The starting design was a 113-residue nanobody (VHH) directed at a bacterial DUF4258 domain-containing protein. All structures and binding outcomes described here were computed, and none was measured. Residues are numbered sequentially along each chain, not by an antibody scheme.

Target: MQNRHNNLPIMFSSHAKDSMRKRGADEGDIIKTIQQSQWQEAKEGRFEAKLDFPYNKDWNKKHYSTKQVNPVFVIEQGRVVVITVYVFYFN

Starting design: DVQLVESGGGLVQPGGSLRLSCAASESIISIPLVAWYRQGPGEQRELVAVIDTRDETAYADSVKGRFTISRDNAKNMVYLLMSNLRPEDTAVYYCNRGLNGPWGQGTQVTVSS

Structure prediction before any mutation:
Amino acid sequence: MQNRHNNLPIMFSSHAKDSMRKRGADEGDIIKTIQQSQWQEAKEGRFEAKLDFPYNKDWNKKHYSTKQVNPVFVIEQGRVVVITVYVFYFN
Amino acid sequence: DVQLVESGGGLVQPGGSLRLSCAASESIISIPLVAWYRQGPGEQRELVAVIDTRDETAYADSVKGRFTISRDNAKNMVYLLMSNLRPEDTAVYYCNRGLNGPWGQGTQVTVSS
């Protein structure tokens, strides 16, 4: 049950935007992942999260049922700043 | 395992202030992230504020400008200073290592006239 929208502000670096375009993740995927998934510690004060999405489409001429979105982010200047995103496709 | 224990809740009138405390069983300088969450009756637990080891902070929009998270490494404490409280801030408040569970008992904040 969704009772409130208490979202941390999220910003995307230019590198993150390039990675999103190249790898097939949109802002909505990343925001949902950060808000709904457990945060894990990454190197150098960074954090990461992962979320699997139903996909059931072709990526690079091959069909995949699932897309996993894996943003890497930090907290800076009162916000979550997405540094990059990894995306994995699998069945 | 690091244990975090919440305290400082109570009954307060609208517009009032409270400071919640989060006491750690180990040094908080080794904890990458501490977060405050809250859960109202019949609601999902929601993130309110986070602080990392560099004292970088972020807040949910609903509390920004009214709540301040801070840490005191010497006392092994994380605080949530809540100002200009509203009835919708009524909830059990939890501090956590910025991750889902395990959750402590929490501390009840009730904002009511």
């Amino acid at each position: 049950m969704q009772n409130r929208h208490n979202n941390l502000p999220i910003m995307f670096s230019s590198h993150a935007k390039d990675s999103m375009r190249k790898r097939g993740a949109d802002e909505g995927d990343i925001i949902k992942t950060i808000q709904q998934s457990q945060w894990q510690e990454a190197k150098e004060g960074r954090f990461e999260a992962k979320l699997d999405f139903p996909y059931n489409k072709d990526w690079n001429k091959k069909h995949y049922s699932t897309k996993q979105v894996n943003p890497v982010f930090v907290i800076e200047q009162g916000r979550v700043v997405v540094i990059t995103v990894y995306v994995f496709y699998f069945n | 395992d690091v244990q975090l224990v919440e305290s400082g809740g109570g009954l307060v009138q609208p517009g009032g202030s409270l400071r919640l405390s989060c006491a750690a069983s180990e040094s908080i300088i080794s904890i990458p992230l501490v977060a405050w969450y809250r859960q109202g009756p019949g609601e999902q637990r929601e993130l309110v504020a986070v602080i990392d080891t560099r004292d970088e902070t972020a807040y949910a929009d609903s509390v920004k400008g009214r709540f301040t998270i801070s840490r005191d490494n010497a006392k092994n404490m994380v605080y949530l200073l809540m100002s200009n409280l509203r009835p919708e801030d009524t909830a059990v408040y939890y501090c956590n290592r910025g991750l889902n569970g395990p959750w402590g008992q929490g501390t009840q904040v009730t904002v009511s006239s």

The nanobody's CDR1 rested on a target strand region, with P32 against target E41 and L33 against target W39 and F47. CDR2 covered target L8, I75 and R79 and hydrogen-bonded to the target backbone at I75, Q77 and G78. In CDR3, L99 lay against target Q38 and W39, while the framework met target R4, N6 and L8.

The first candidate, R54L in CDR2, underperformed the starting design in silico. The arginine had hydrogen-bonded to the backbone of target I75, which a leucine side chain cannot do, and the mutant could not be placed reliably on the target.

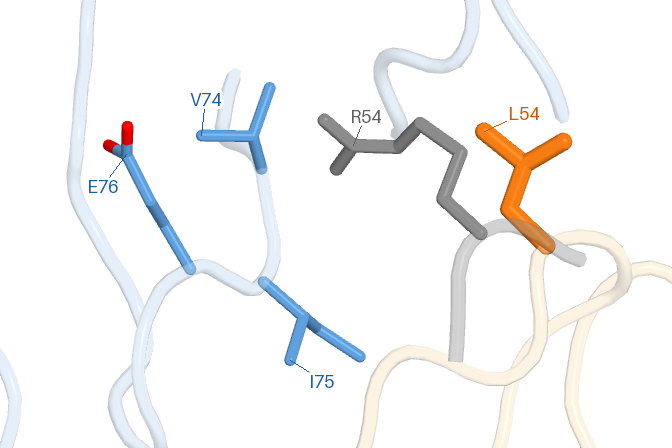
R54L beside target V74, I75 and E76, with the old side chain gray, the new one orange and target residues blue. These views use one predicted model apiece and draw its polar contacts as dashes; some don't hold up in repeat predictions, and the text doesn't count them.

V50Y, also in CDR2, underperformed by a wide margin. The valine had nestled against the hydrophobic target residues L8 and I75. No dependable binding mode emerged with tyrosine, whose ring was probably too large for that space.

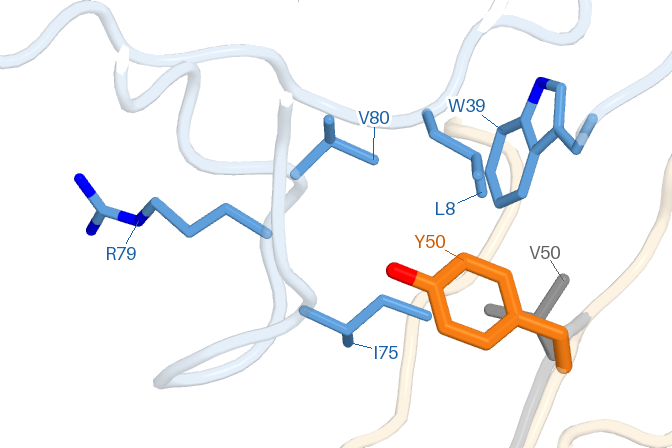
V50Y laid onto the earlier pose, among target L8, W39, I75, R79 and V80.

With L33G in CDR1, the candidate underperformed the starting design. Glycine removed the side chain that had lain against the aromatic target residues W39 and F47. The modelled complex became uncertain, plausibly for want of that hydrophobic contact.

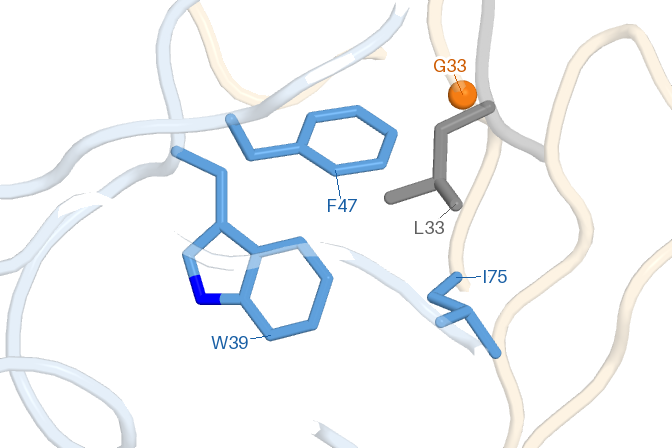
L33G with target W39, F47 and I75.

The CDR2 mutation E56Y greatly underperformed in silico. The glutamate had leaned on target I75 and hydrogen-bonded to the backbone of target Q77. A bulky ring may be unable to do both, although the mutant's placement was too uncertain to tell.

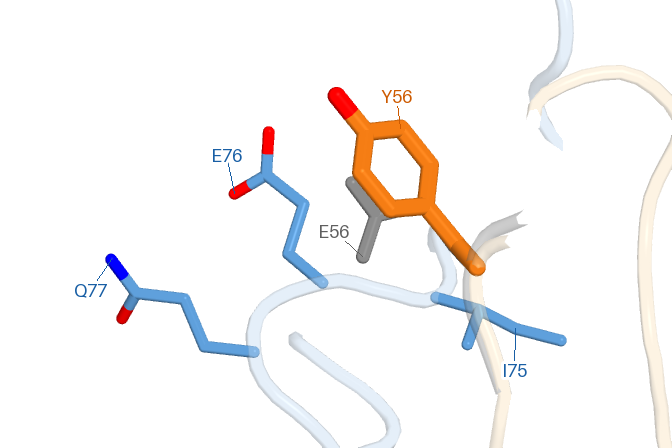
E56Y laid onto the earlier pose, near target I75, E76 and Q77.

G98R in CDR3 performed on a par with the starting design and was not kept. The glycine had grazed target W39, and the arginine only brushed target Q38, so the long, charged side chain apparently added little.

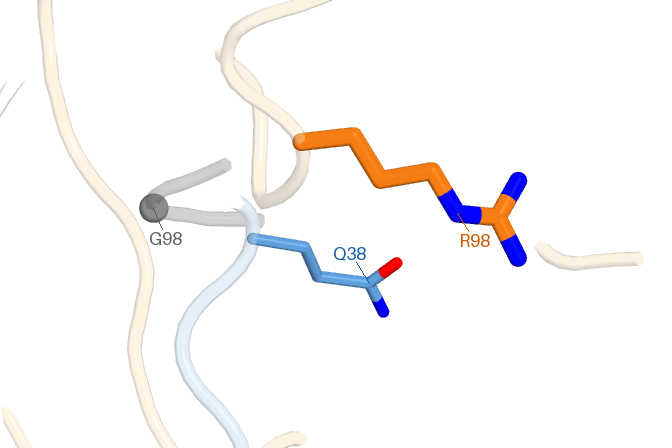
G98R beside target Q38, with the old binder laid onto the new pose.

E56L underperformed the starting design severely and gave no trustworthy pose. Leucine could in principle still cover target I75, but its side chain cannot hydrogen-bond to the backbone of target Q77. Together with E56Y, this suggested that the position depended on glutamate's flexible, polar tip.

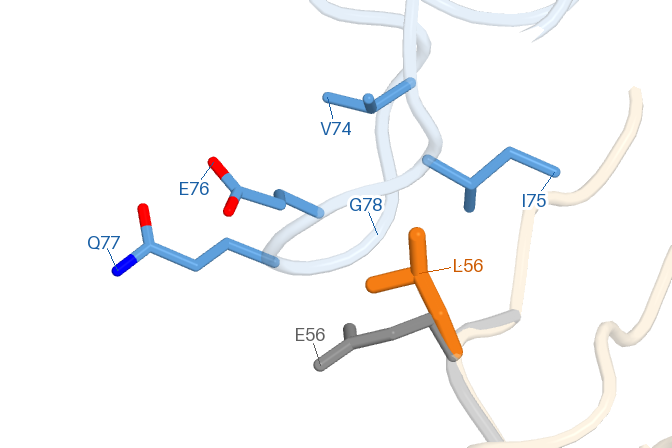
E56L laid onto the earlier pose, along target V74 to G78.

Y59N in CDR2 outperformed the starting design in silico and became the best design so far. The tyrosine had skimmed target N7, L8 and P9, and the asparagine made equally faint contact with target L8, P9 and G78. Binder E46 also lost its hydrogen bond to target N6, so the contacts did not explain the gain.

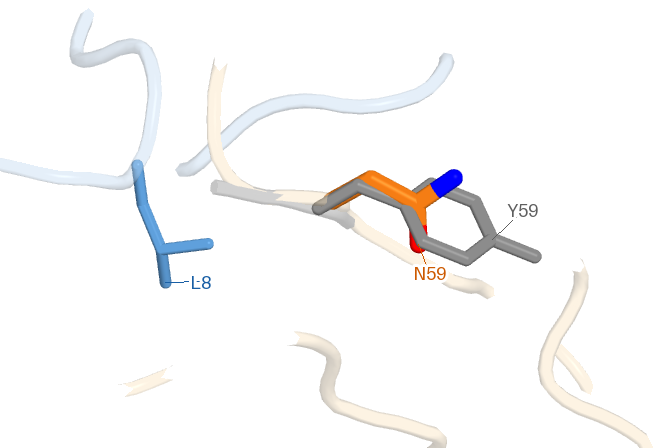
Y59N next to target L8.

On that background, a candidate combining D52L in CDR2 with L99M and N100H in CDR3 underperformed heavily. Binder D52 had rested against target F47, L99 against target W39 and N100 against target Q38. The triple mutant had no well-defined placement, and the loss could not be assigned to any one mutation.

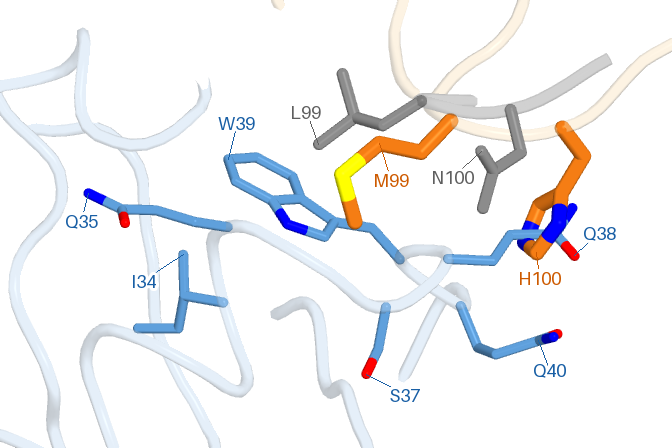
L99M and N100H laid onto the earlier pose, near target I34, Q35 and S37 to Q40.

V50G greatly underperformed the best design so far. It removed the side chain lying against target I75 and left the complex unresolved. Since tyrosine had also fared badly, the site appeared to need a hydrophobic group of modest size.

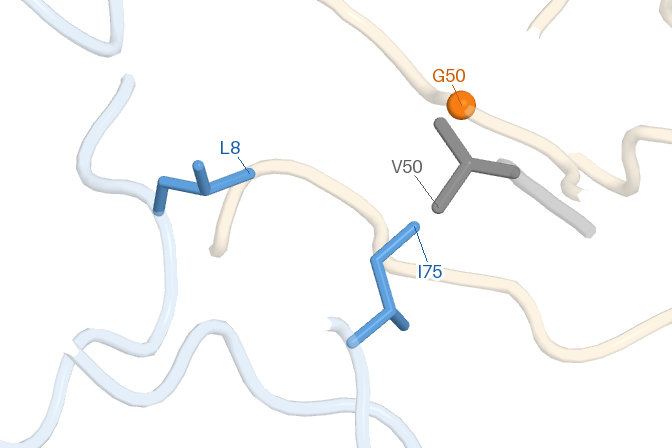
V50G with target L8 and I75.

The candidate with G101S in CDR3 outperformed the best design so far, and the mutation was carried forward with Y59N. The glycine had made no consistent contact, whereas the serine lightly touched target Q38. Elsewhere, binder E46 regained its hydrogen bond to target N6, D52 settled against target I75, and N96 hydrogen-bonded to target Q38. Serine is less flexible than glycine and may have helped indirectly by steadying the loop.

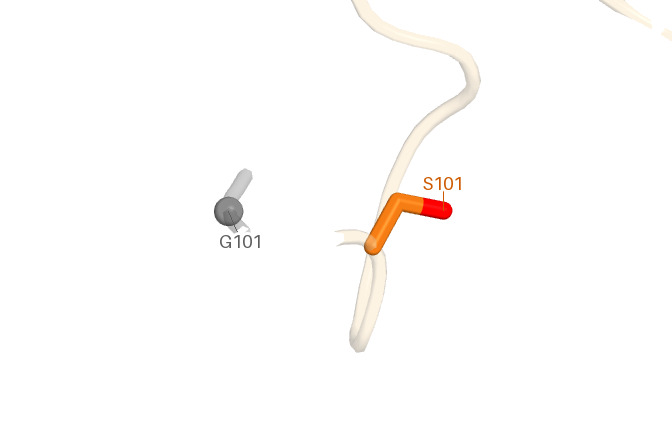
G101S, with the old binder laid onto the new pose.

Made together in CDR2, V50Y, R54T and N59G strongly underperformed in silico. Binder V50 had contacted target W39 and I75, R54 had bonded to the backbone of target I75, and N59 had grazed target N7 to P9. No reliable pose remained. V50Y had been damaging alone and may have sufficed here, but the other mutations were not isolated.

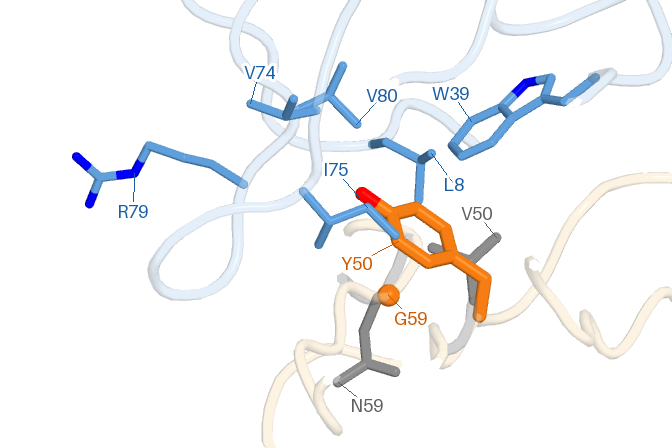
V50Y and N59G laid onto the earlier pose, among target L8, W39, V74, I75, R79 and V80.

L99I in CDR3 underperformed the best design so far. Isoleucine preserved the backbone-to-backbone hydrogen bond with target W39 and the contact with target Q40, but lost leucine's contact with target Q38. Branching closer to the backbone seemed to give up surface with nothing in return.

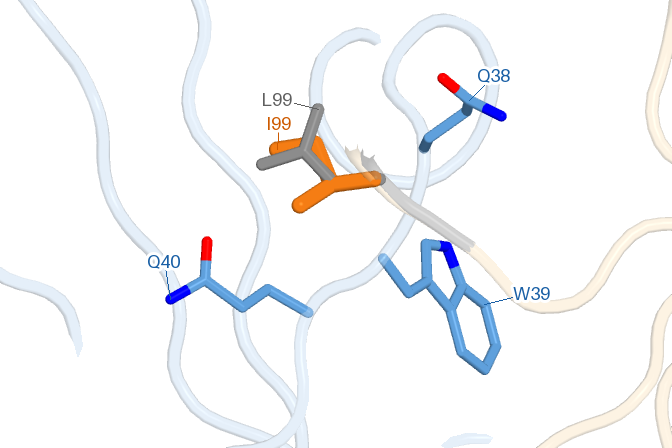
L99I against target Q38, W39 and Q40.

The next candidate combined P32F in CDR1, A58V in CDR2 and L99R in CDR3. It outperformed the best design so far in silico, and all three mutations were kept. Where proline had met only target E41, phenylalanine spread across target W39, Q40, E41 and F47, bringing a ring to an aromatic patch. Valine extended alanine's contact with target R79 to target P9, G78 and V80. Arginine gave up leucine's packing against target Q38 and Q40, but retained the backbone bond with target W39 and formed a salt bridge with target E41.

Elsewhere, binder R38 gained a hydrogen bond to target N6, D61 a contact with target N7, and the N100 backbone a bond to target Q38. Binder E56 lost its bond to the target Q77 backbone, as did the G98 backbone to target Q38. No single mutation could be credited with the gain.

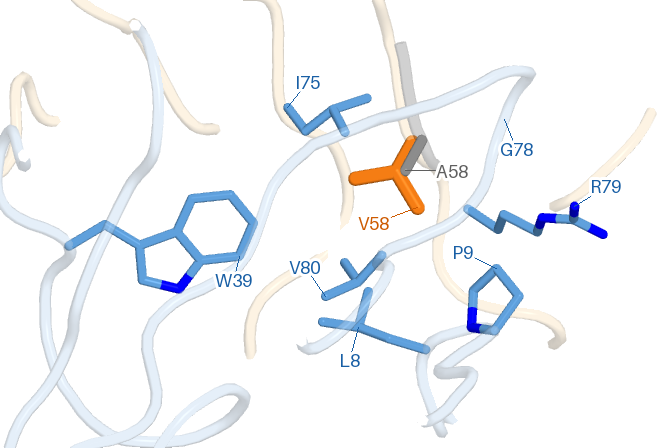
A58V among target L8, P9, W39, I75 and G78 to V80.

Against this new design, N96S in CDR3 underperformed sharply. The asparagine had only skimmed target Q38, yet the serine mutant could not be positioned with confidence. So light a contact did not account for the size of the loss.

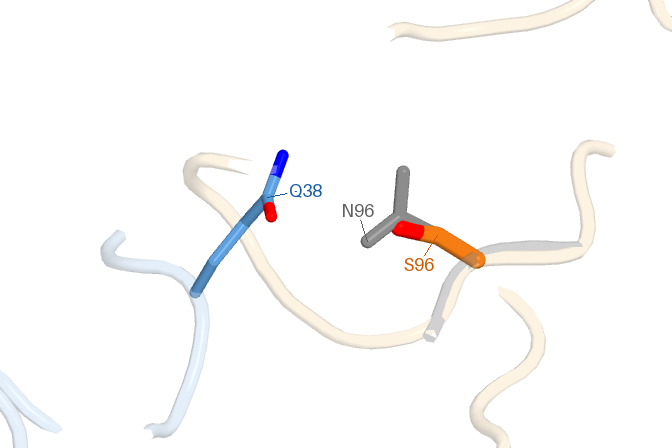
N96S laid onto the earlier pose, beside target Q38.

S101N underperformed by a large margin in silico. The serine's backbone had hydrogen-bonded to target Q38, and asparagine yielded no credible complex. Because that bond came from the main chain, the larger side chain may have acted by disturbing the shape of CDR3.

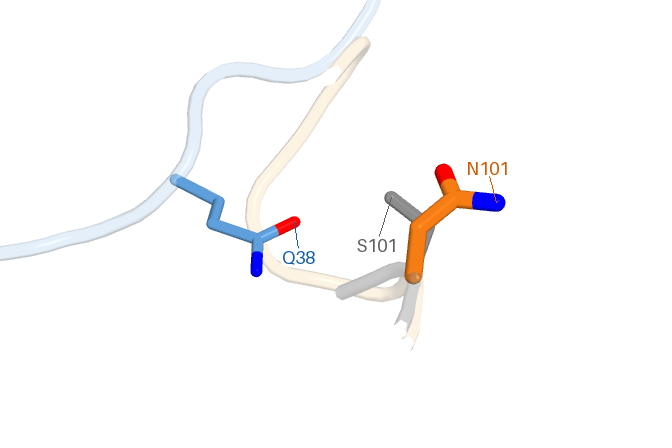
S101N laid onto the earlier pose, beside target Q38.

The G98L candidate greatly underperformed the best design so far. The glycine had lightly touched target Q38 and W39, and leucine left the binding mode uncertain. Size alone was an unlikely cause, since arginine had been tolerated here in the starting design. Leucine's branched shape, or the mutations adopted since, may have made the difference.

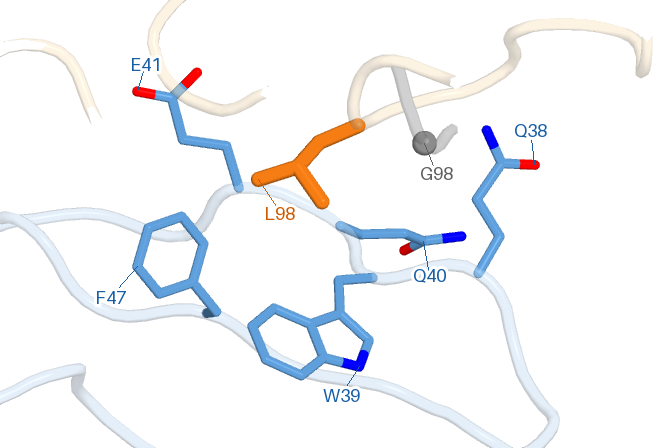
G98L near target Q38 to E41 and F47.

N96R underperformed severely in silico, replacing asparagine's faint contact with target Q38 with an ill-defined complex. As both a smaller and a larger side chain had fared badly, asparagine's size and amide group may have supported the local structure.

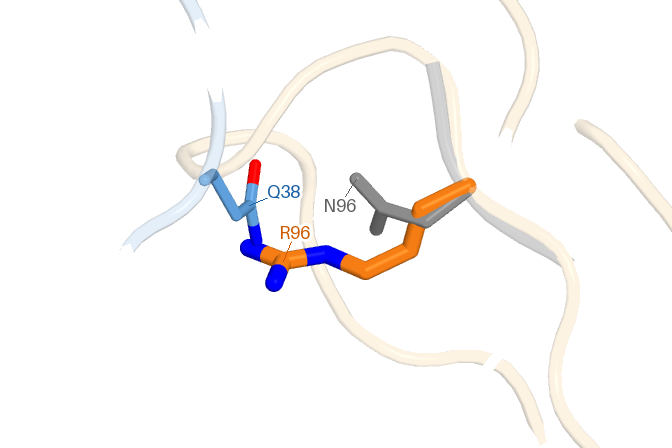
N96R laid onto the earlier pose, beside target Q38.

T57I in CDR2 outperformed the best design so far and was kept. Threonine had brushed target I75, G78 and R79, and isoleucine brushed only target I75 and G78, while binder V58 lost its packing against target G78. These contacts offered no explanation for the improvement.

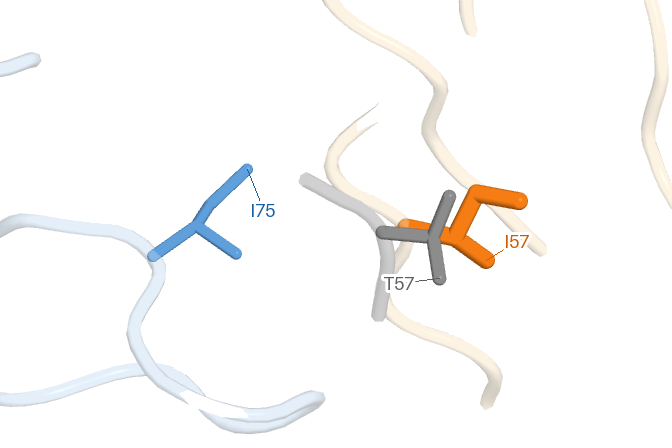
T57I next to target I75.

That candidate was the best overall. Carrying P32F, T57I, A58V, Y59N, L99R and G101S, it far outperformed the starting design in silico, and its interface was predicted with confidence.

Final design: DVQLVESGGGLVQPGGSLRLSCAASESIISIFLVAWYRQGPGEQRELVAVIDTRDEIVNADSVKGRFTISRDNAKNMVYLLMSNLRPEDTAVYYCNRGRNSPWGQGTQVTVSS

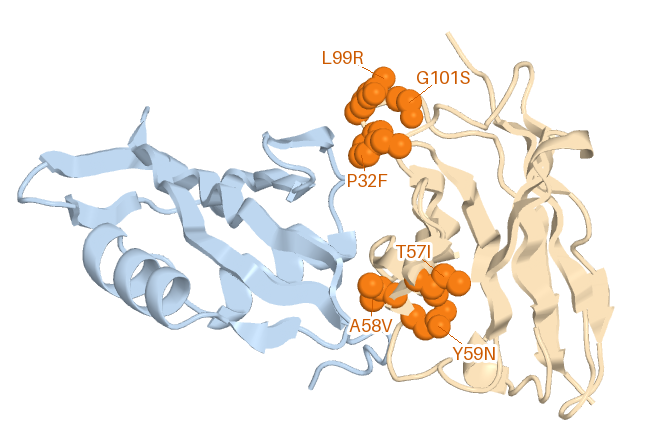
The final complex, with the target pale blue, the binder pale orange and side chains that differ from the start as orange spheres.

For this target, the predictions favored a binder that covered two hydrophobic patches. Target W39 and F47 were best met by an aromatic residue at binder position 32 and leucine at 33. The surface running from target W39 to I75, V80 and P9 suited compact valines at binder positions 50 and 58. At 99, arginine paired with target E41 while its backbone bonded to target W39, although F32, V58 and R99 were tested only together.

The favored polar contacts centered on target Q38, which was held by binder N96 and the backbones of N100 and S101, with asparagine preferred at 96 and serine at 101. The framework added hydrogen bonds to target N6, N7 and Q35 to S37. In CDR2, the predictions favored keeping R54 and E56, with isoleucine at 57 and asparagine at 59 for reasons the contacts did not reveal. They disfavored glycine at binder position 33 or 50, tyrosine at 50 or 56, leucine at 54, 56 or 98, isoleucine at 99, serine or arginine at 96, and asparagine at 101.